# Reading Edits in a Designed Binder of a DUF721 Protein

The target is a DUF721 domain-containing protein from a Zixibacteria bacterium.

Target sequence: MPILSYYICIMAAKNLILKQRQTATPLGSLLDRILAGMGLSHNLGGWRAVVQWPDIVGERLAKISRAIRFADDTLLVSVPDAVWRQQLAMEVDAILEKIHARPGGKAVRKIHFVS

Starting binder sequence: PTEKEKKIAEFQKQKDILLKEVDDEEETFEKNMKIAEKIKDPDARKEFERKIDDNTMIFLVEIEEKLIKALAILQ

Folding the sequences together gives this model.
């Protein structure tokens, strides 16, 4: 990420925080809207899956796996144990359905399990 | 102060905390970019800079989630 793009992202975060009114307002797509002008909205949807991985797969599976990063359309997930890695690979469609139910989650089209 | 005024004050306090977290993240980014500048191997430098970019995306998602939680104070 170029340094200029970083500072644009930081200004977006500050702007998001400062623009929240004293009354409750729906936040849902505000960060998406700010970042869409910079071409980052797709990446944000995928990175939500990284951050929310424990909520998506549950506490038990989160103990044996860790979402590392999102690139292009692929979520990279570390599963050090080979038996668990094979098992999770068989459940990809179910996991993708849970991801797709979340805001921006359709950005994730593939899950790549690694050690 | 009324109950509504207390909630608004607590929400403003949470916004100030989040703004401080943004400042702290900016400082961390600057330190990490200086480290990246010292990496001589171009492939290793690109890998390190990618990790900086990943951390930025994680940070943005985490700020969004914390702000959503702070907005719940106003309920």
């Amino acid at each position: 990420m170029p340094i200029l793009s970083y500072y644009i992202c930081i200004m977006a975060a500050k702007n998001l925080i400062l623009k929240q009114r004293q009354t409750a307002t729906p936040l849902g797509s505000l960060l998406d809207r700010i970042l869409a002008g910079m071409g980052l909205s797709h990446n944000l949807g995928g990175w939500r899956a990284v951050v929310q991985w424990p909520d998506i797969v549950g506490e038990r599976l989160a103990k044996i796996s860790r979402a590392i990063r999102f690139a292009d359309d692929t979520l990279l997930v570390s599963v050090p144990d080979a038996v668990w890695r094979q098992q999770l690979a068989m459940e990809v469609d179910a996991i993708l359905e849970k991801i797709h139910a979340r805001p921006g989650g359709k950005a994730v089209r593939k899950i790549h399990f690694v050690s | 102060p009324t109950e509504k005024e207390k909630k608004i004050a607590e929400f403003q306090k949470q916004k100030d905390i989040l703004l401080k977290e943004v400042d702290d993240e900016e400082e961390t980014f600057e330190k990490n970019m200086k480290i990246a500048e010292k990496i001589k191997d171009p492939d290793a430098r690109k890998e390190f800079e990618r990790k900086i970019d990943d951390n930025t995306m994680i940070f943005l998602v985490e700020i969004e989630e914390k702000l959503i939680k702070a907005l719940a104070i106003l309920q």

Every structure and every effect on binding described here was computed by a structure prediction model; none was measured in a laboratory.

1. Relative to the parent sequence, here the starting binder, the edits F11Y, M57I and F59K together make a poorer predicted binder of the target. The parent stays. On the binder's first helix, Phe11 lies against target Gln20; Tyr11 instead hydrogen-bonds to that residue's backbone. On the second helix, Met57 covers target Asn43, Leu44 and Trp47, whereas Ile57 reaches only Trp47. Phe59 merely grazes target Ile10, and Lys59 has no lasting contact. The shorter Ile57 may leave part of the greasy surface uncovered, though the three edits are not separated.

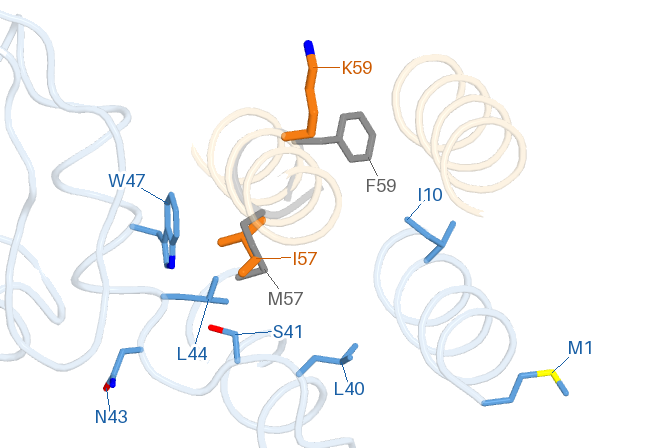
M57I and F59K near target Asn43, Leu44 and Trp47, with old side chains gray, new ones orange and target residues blue. The close-ups each come from a single predicted structure, whose polar contacts are dashed; a bond that most other predictions lack is treated as absent in the text.

2. Following D23Q and E26D, the target is predicted to be bound much worse than by the parent sequence, which is kept. Both positions are on the first helix, where Asp23 and Glu26 each form a salt bridge with target Lys14, and Glu26 also touches target Tyr7. Gln23 and Asp26 hold none of these contacts. The binder shifts, and Lys15 and Leu18 lose their packing against target Ile17. A likely reason is that Lys14 is left without a charged partner: Gln is neutral, and Asp is shorter than Glu.

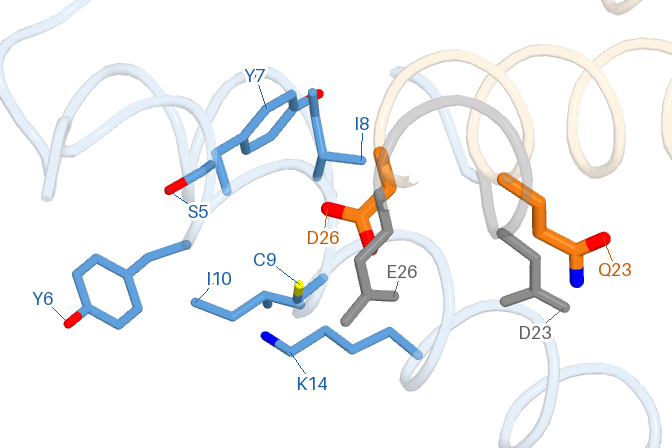
D23Q and E26D near target Tyr7, Ile10 and Lys14.

3. The binder bearing T56F, I58L and I68L, all on the second helix, is predicted to underperform the parent sequence by a wide margin. The parent is retained. Phe56 still meets target Tyr6, as Thr56 does, and Leu58 still meets target Trp47, as Ile58 does. Only position 68 changes visibly: Ile68 rests on target Leu27, while Leu68 just brushes Gly28. That small loss does not account for so large a drop, and the contacts do not show which edit is responsible.

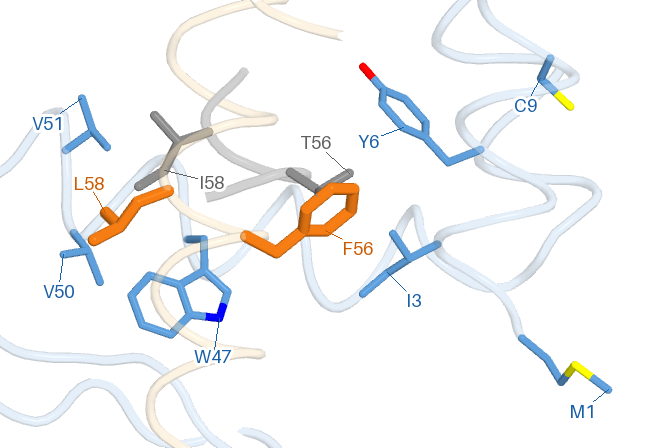
T56F and I58L near target Tyr6, Cys9 and Trp47.

4. The K15L, E26M and I68E variant, set against the parent sequence, is a weaker predicted binder of the target, so the parent remains. On the first helix, Lys15 lies along target Ile17 and hydrogen-bonds to the backbone of Gln20; Leu15 keeps the packing but cannot make the bond. Met26 gives up the salt bridge with target Lys14 for contacts with Tyr7, Ile10 and Met11. On the second helix, Glu68 loses Ile68's contact with target Leu27. The mutant gains greasy contacts but loses polar ones, which may be part of the cost.

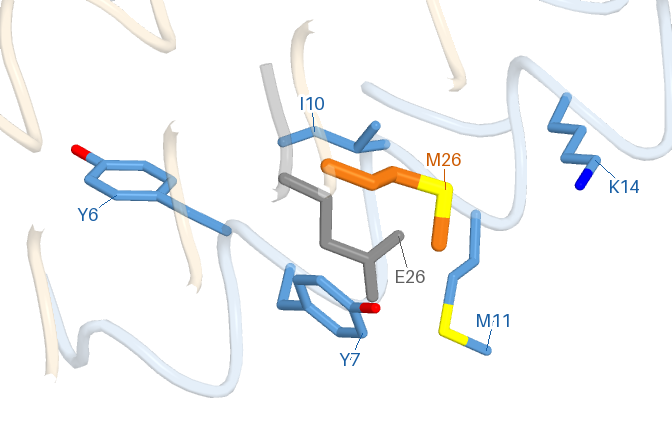
E26M near target Tyr7, Ile10, Met11 and Lys14.

5. Relative to the parent sequence, F29M and E65L together make a better predicted binder of the target. Both edits are carried forward into a new parent. On the first helix, Phe29 touches target Ile3 and Tyr6, while Met29 keeps only Tyr6. On the second, Glu65 hydrogen-bonds to target Gln52, whereas Leu65 packs against it. Nearby, Val22 now reaches target Ala13 and Glu26 reaches Ile10. Flexible Met may let the first helix sit more comfortably, but the edits arrive together and neither can claim the gain.

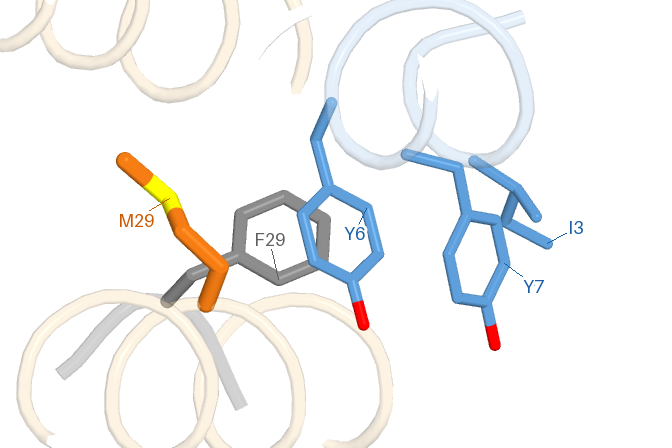
F29M near target Ile3, Tyr6 and Tyr7.

6. Following D23T and D54L, the target is predicted to be bound much worse than by the parent sequence, which stands. In the parent, Asp23 on the first helix pairs with target Lys14, and Asp54 on the second pairs with target Arg69 while lying against Trp47. For the mutant, the model finds no reliable placement, so no new contacts can be read. Both edits remove a negative charge that faces a positive one, a plausible cause of the loss.

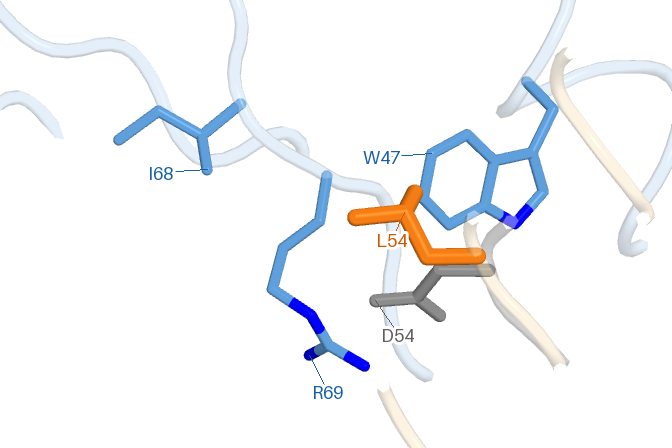
D54L, laid onto the parent's pose, near target Trp47 and Arg69.

7. The binder bearing F11Y, I52L and I68K is predicted to perform about like the parent sequence, and the parent is kept. Tyr11, on the first helix, hydrogen-bonds to the backbone of target Gln20 and lies against Gln22, where Phe11 makes only glancing contact with Gln20 and Arg21. On the second helix, Leu52 loses Ile52's faint touch on target Pro2, and Lys68 still rests on Leu27. Leu67 and Leu71 each lose a greasy contact. The new polar contacts may offset those losses.

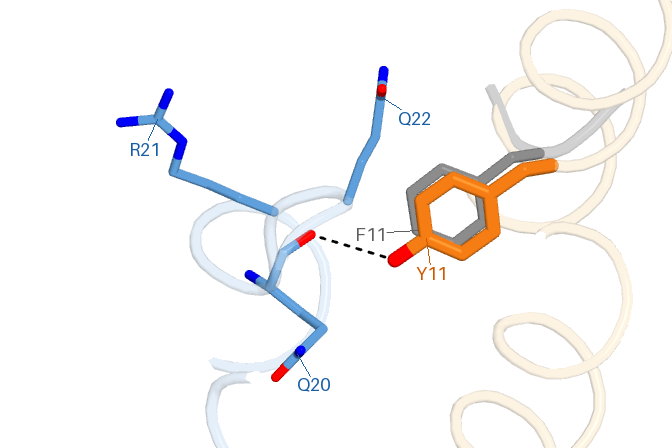
F11Y near target Gln20, Arg21 and Gln22.

8. The D54E, V61H and E64F variant, set against the parent sequence, is a far weaker predicted binder of the target. The parent is unchanged. All three positions are on the second helix. In the parent, Asp54 pairs with target Arg69 and touches Trp47, Val61 sits among Trp47, Arg48 and Val51, and Glu64 pairs with Arg48 and touches Leu31. The mutant has no dependable predicted placement. E64F removes a charge facing Arg48, which may contribute, but D54E keeps its charge and the edits cannot be told apart.

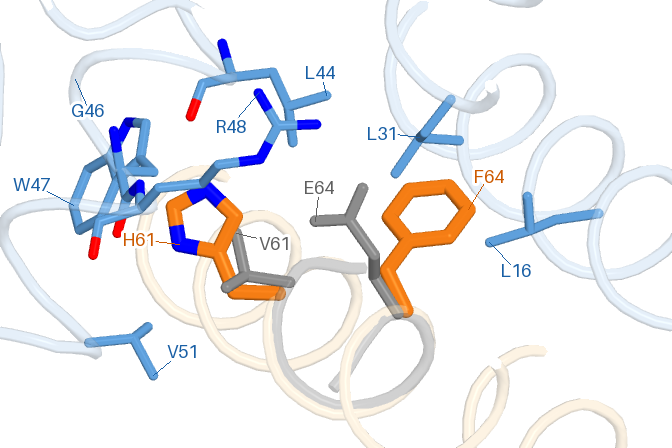
V61H and E64F, laid onto the parent's pose, near target Leu31, Trp47, Arg48 and Val51.

9. Relative to the parent sequence, E49N and L60E together make a much poorer predicted binder of the target, and they are not kept. On the second helix, Glu49 touches target Pro2, and Asn49 has no steady contact. Leu60 nestles against target Cys9 and Ala13; Glu60 is found beside Tyr6 and Leu44 instead, in a different overall pose. Placing a charge where a greasy side chain was packed is the likelier problem.

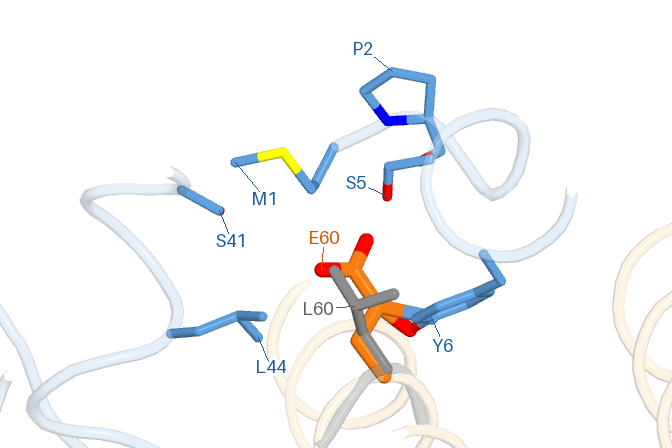
L60E near target Tyr6 and Leu44, with the old binder laid onto the new pose.

10. Following E49R and M57L, the target is predicted to be bound about as well as by the parent sequence, which remains. Arg49, on the second helix, loses Glu49's contact with target Pro2. Leu57 gives up Asn43 and Leu44 but keeps Trp47 and adds Met1 and Leu4, while Met33 on the first helix lets go of Ile3. One greasy side chain replaces another, so the exchange may roughly balance.

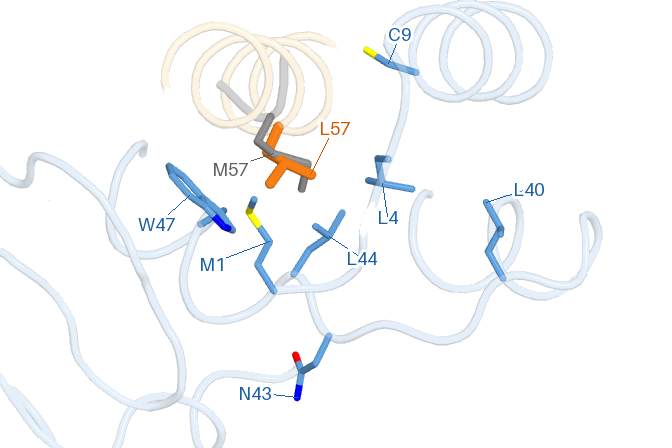
M57L near target Met1, Leu4, Asn43, Leu44 and Trp47.

11. The binder bearing E30R and M57Y is predicted to perform about like the parent sequence, so the parent carries on. Glu30, on the first helix, only skims target Tyr6 and Tyr7; Arg30 lies more firmly on Tyr6. On the second helix, Tyr57 keeps all of Met57's contacts with target Asn43, Leu44 and Trp47 and adds a hydrogen bond to Asn43. An aromatic ring with a polar tip appears to suit this mixed surface, yet the extra bond brings no predicted gain.

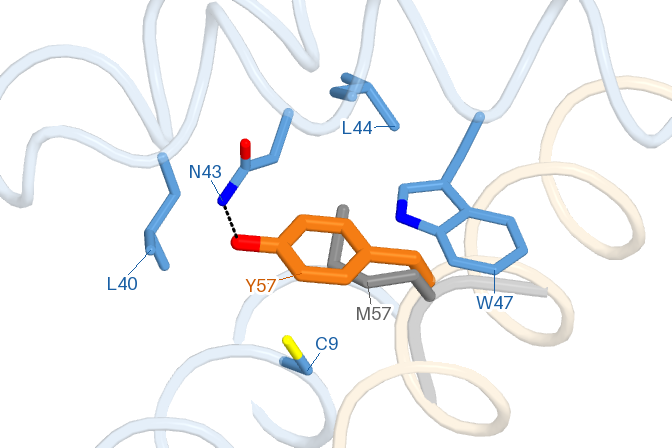
M57Y near target Asn43, Leu44 and Trp47.

12. The V22I, D53K and L71Q variant, set against the parent sequence, is a stronger predicted binder of the target. All three edits join F29M and E65L in the new parent. On the first helix, Ile22 keeps Val22's contact with target Lys14 but loses Ile10 and Ala13. On the second, Asp53 hardly meets the target, while Lys53 hydrogen-bonds to the backbone of Met1 and lies against Ile3 and Tyr6. Gln71 trades Leu71's packing on Gln20, Ala24 and Leu27 for a hydrogen bond to Gln20. Glu26 loses its salt bridge with Lys14. Lys53's longer reach may help, though no single edit is isolated.

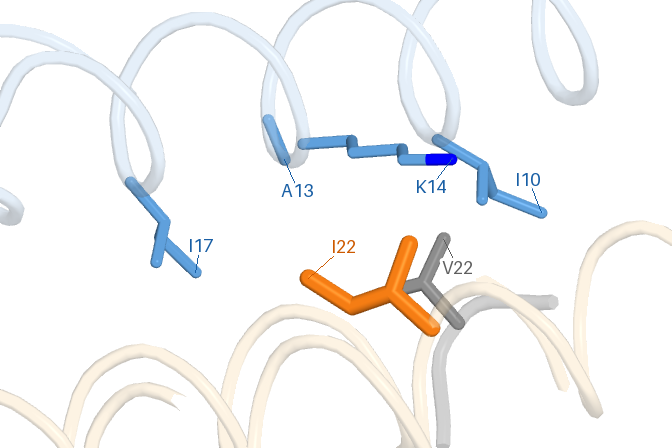
V22I near target Ile10, Ala13 and Lys14.

13. Relative to the parent sequence, K4R, E26R and E49L together make a roughly equivalent predicted binder of the target, and the parent stays. On the first helix, Arg4 gains a hydrogen bond to target Gln22, and Arg26 rests on Tyr7 just as Glu26 does. On the second, Leu49 settles on target Ile3, which Glu49 only grazes. Met33 and Glu64 each lose a contact, which may cancel these modest gains.

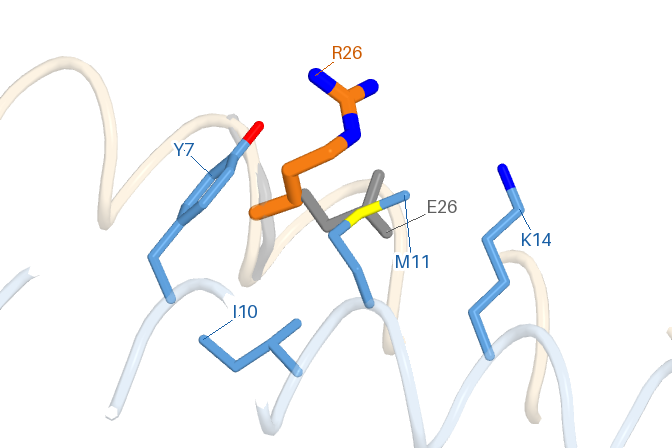
E26R near target Tyr7, Ile10 and Lys14.

14. Following K4R and M29F, the target is predicted to be bound worse than by the parent sequence, which is kept. Both positions are on the first helix. Neither Lys4 nor Arg4 has a steady contact here. Met29 sits among target Ile3, Tyr7 and Ile10, whereas Phe29 lands on Met38 and Leu40 as the binder shifts. Lys15 loses its hold on Ile17 and the backbone of Gln20. The rigid ring may fit poorly where flexible Met was.

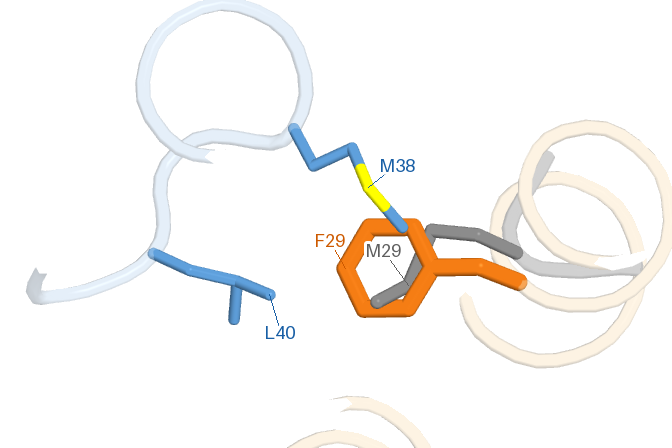
M29F near target Met38 and Leu40, with the old binder laid onto the new pose.

15. The binder bearing E26R, M29F and F48Y is predicted to underperform the parent sequence, and the parent holds. On the first helix, Arg26 leaves target Tyr7 for Ala13, Lys14 and Met38, placing its positive charge near that of Lys14. Phe29 again moves from Ile3, Tyr7 and Ile10 to Met38 and Leu40, and the pose shifts. Position 48, on the second helix, has no steady contact before or after. Repulsion at Lys14 may add to the loss, but M29F is the edit shared with the previous mutant.

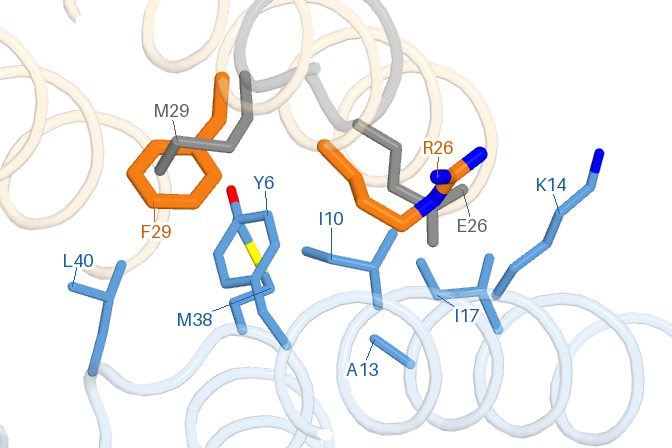
E26R and M29F near target Lys14, Met38 and Leu40, with the old binder laid onto the new pose.

16. The R50Y and E62A variant, set against the parent sequence, is a weaker predicted binder of the target, so the parent is unchanged. Both positions are on the second helix. Arg50 lies against target Arg69 despite their like charges; Tyr50 makes no steady contact. Glu62 only grazes target Val51, and Ala62 does not touch it. Ile8 also loses Gln22. Relieving the repulsion brings no predicted benefit, perhaps because the packing of Arg50's long side chain goes with it.

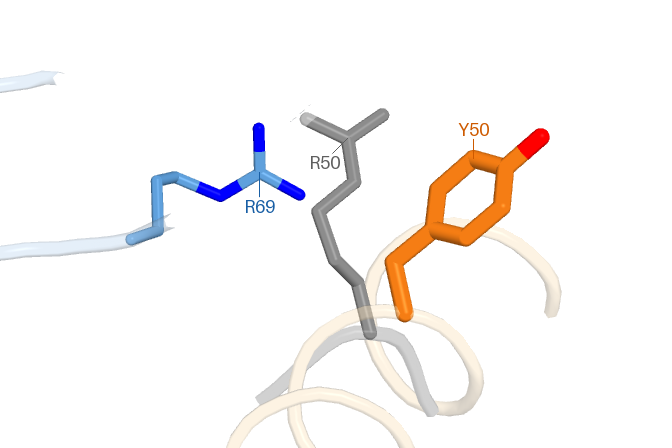
R50Y near target Arg69.

The best design overall is mutant 12, predicted to bind better than the starting binder, from which it differs by V22I, F29M, D53K, E65L and L71Q.

Final binder sequence: PTEKEKKIAEFQKQKDILLKEIDDEEETMEKNMKIAEKIKDPDARKEFERKIKDNTMIFLVEIELKLIKAQAILQ

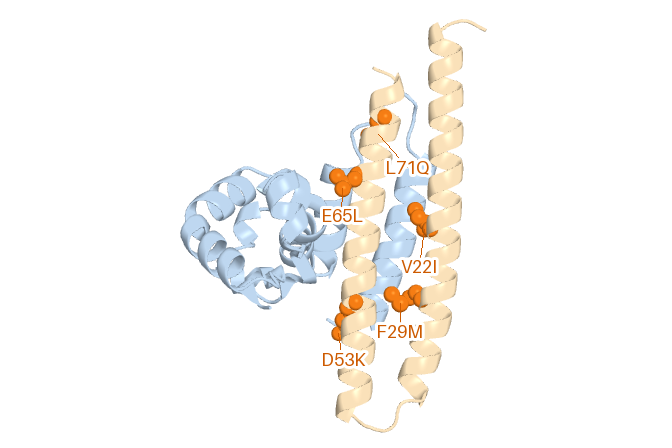
The whole final complex, with the target pale blue, the binder pale orange and the side chains that differ from the start shown as orange spheres.

## What this target wants from a binder

The predictions favor a binder whose two helices combine greasy packing with well-placed charge. On the first helix, position 29 favors flexible Met over Phe beside target Ile3, Tyr7 and Ile10: the change to Met accompanies a gain, and both returns to Phe accompany losses, always with other edits. Position 23 favors Asp facing Lys14, since both mutants that lose it fare much worse, again in company. Lys15 seems worth keeping for its hydrogen bonds to the target's backbone. Position 26 is less clear, because Arg is tolerated in one mutant but not in another.

On the second helix, position 57 needs a side chain that covers Trp47 and its neighbors: Met, Leu and Tyr serve about equally, while Ile appears in a poorer mutant. Position 60 favors a greasy residue over a charged one. Asp54 and Glu64 face Arg69 and Arg48, and are best left alone until tested singly. Lys53 and Gln71 belong to the best design and supply polar contacts at Met1 and Gln20. Position 49 looks forgiving, with Arg and Leu both tolerated.

What to avoid, on these predictions, is stripping negative charge from the residues facing Lys14, Arg48 and Arg69, or burying a charge in the greasy center. Counting contacts is not enough, either: some mutants keep or gain them and are still predicted to bind worse.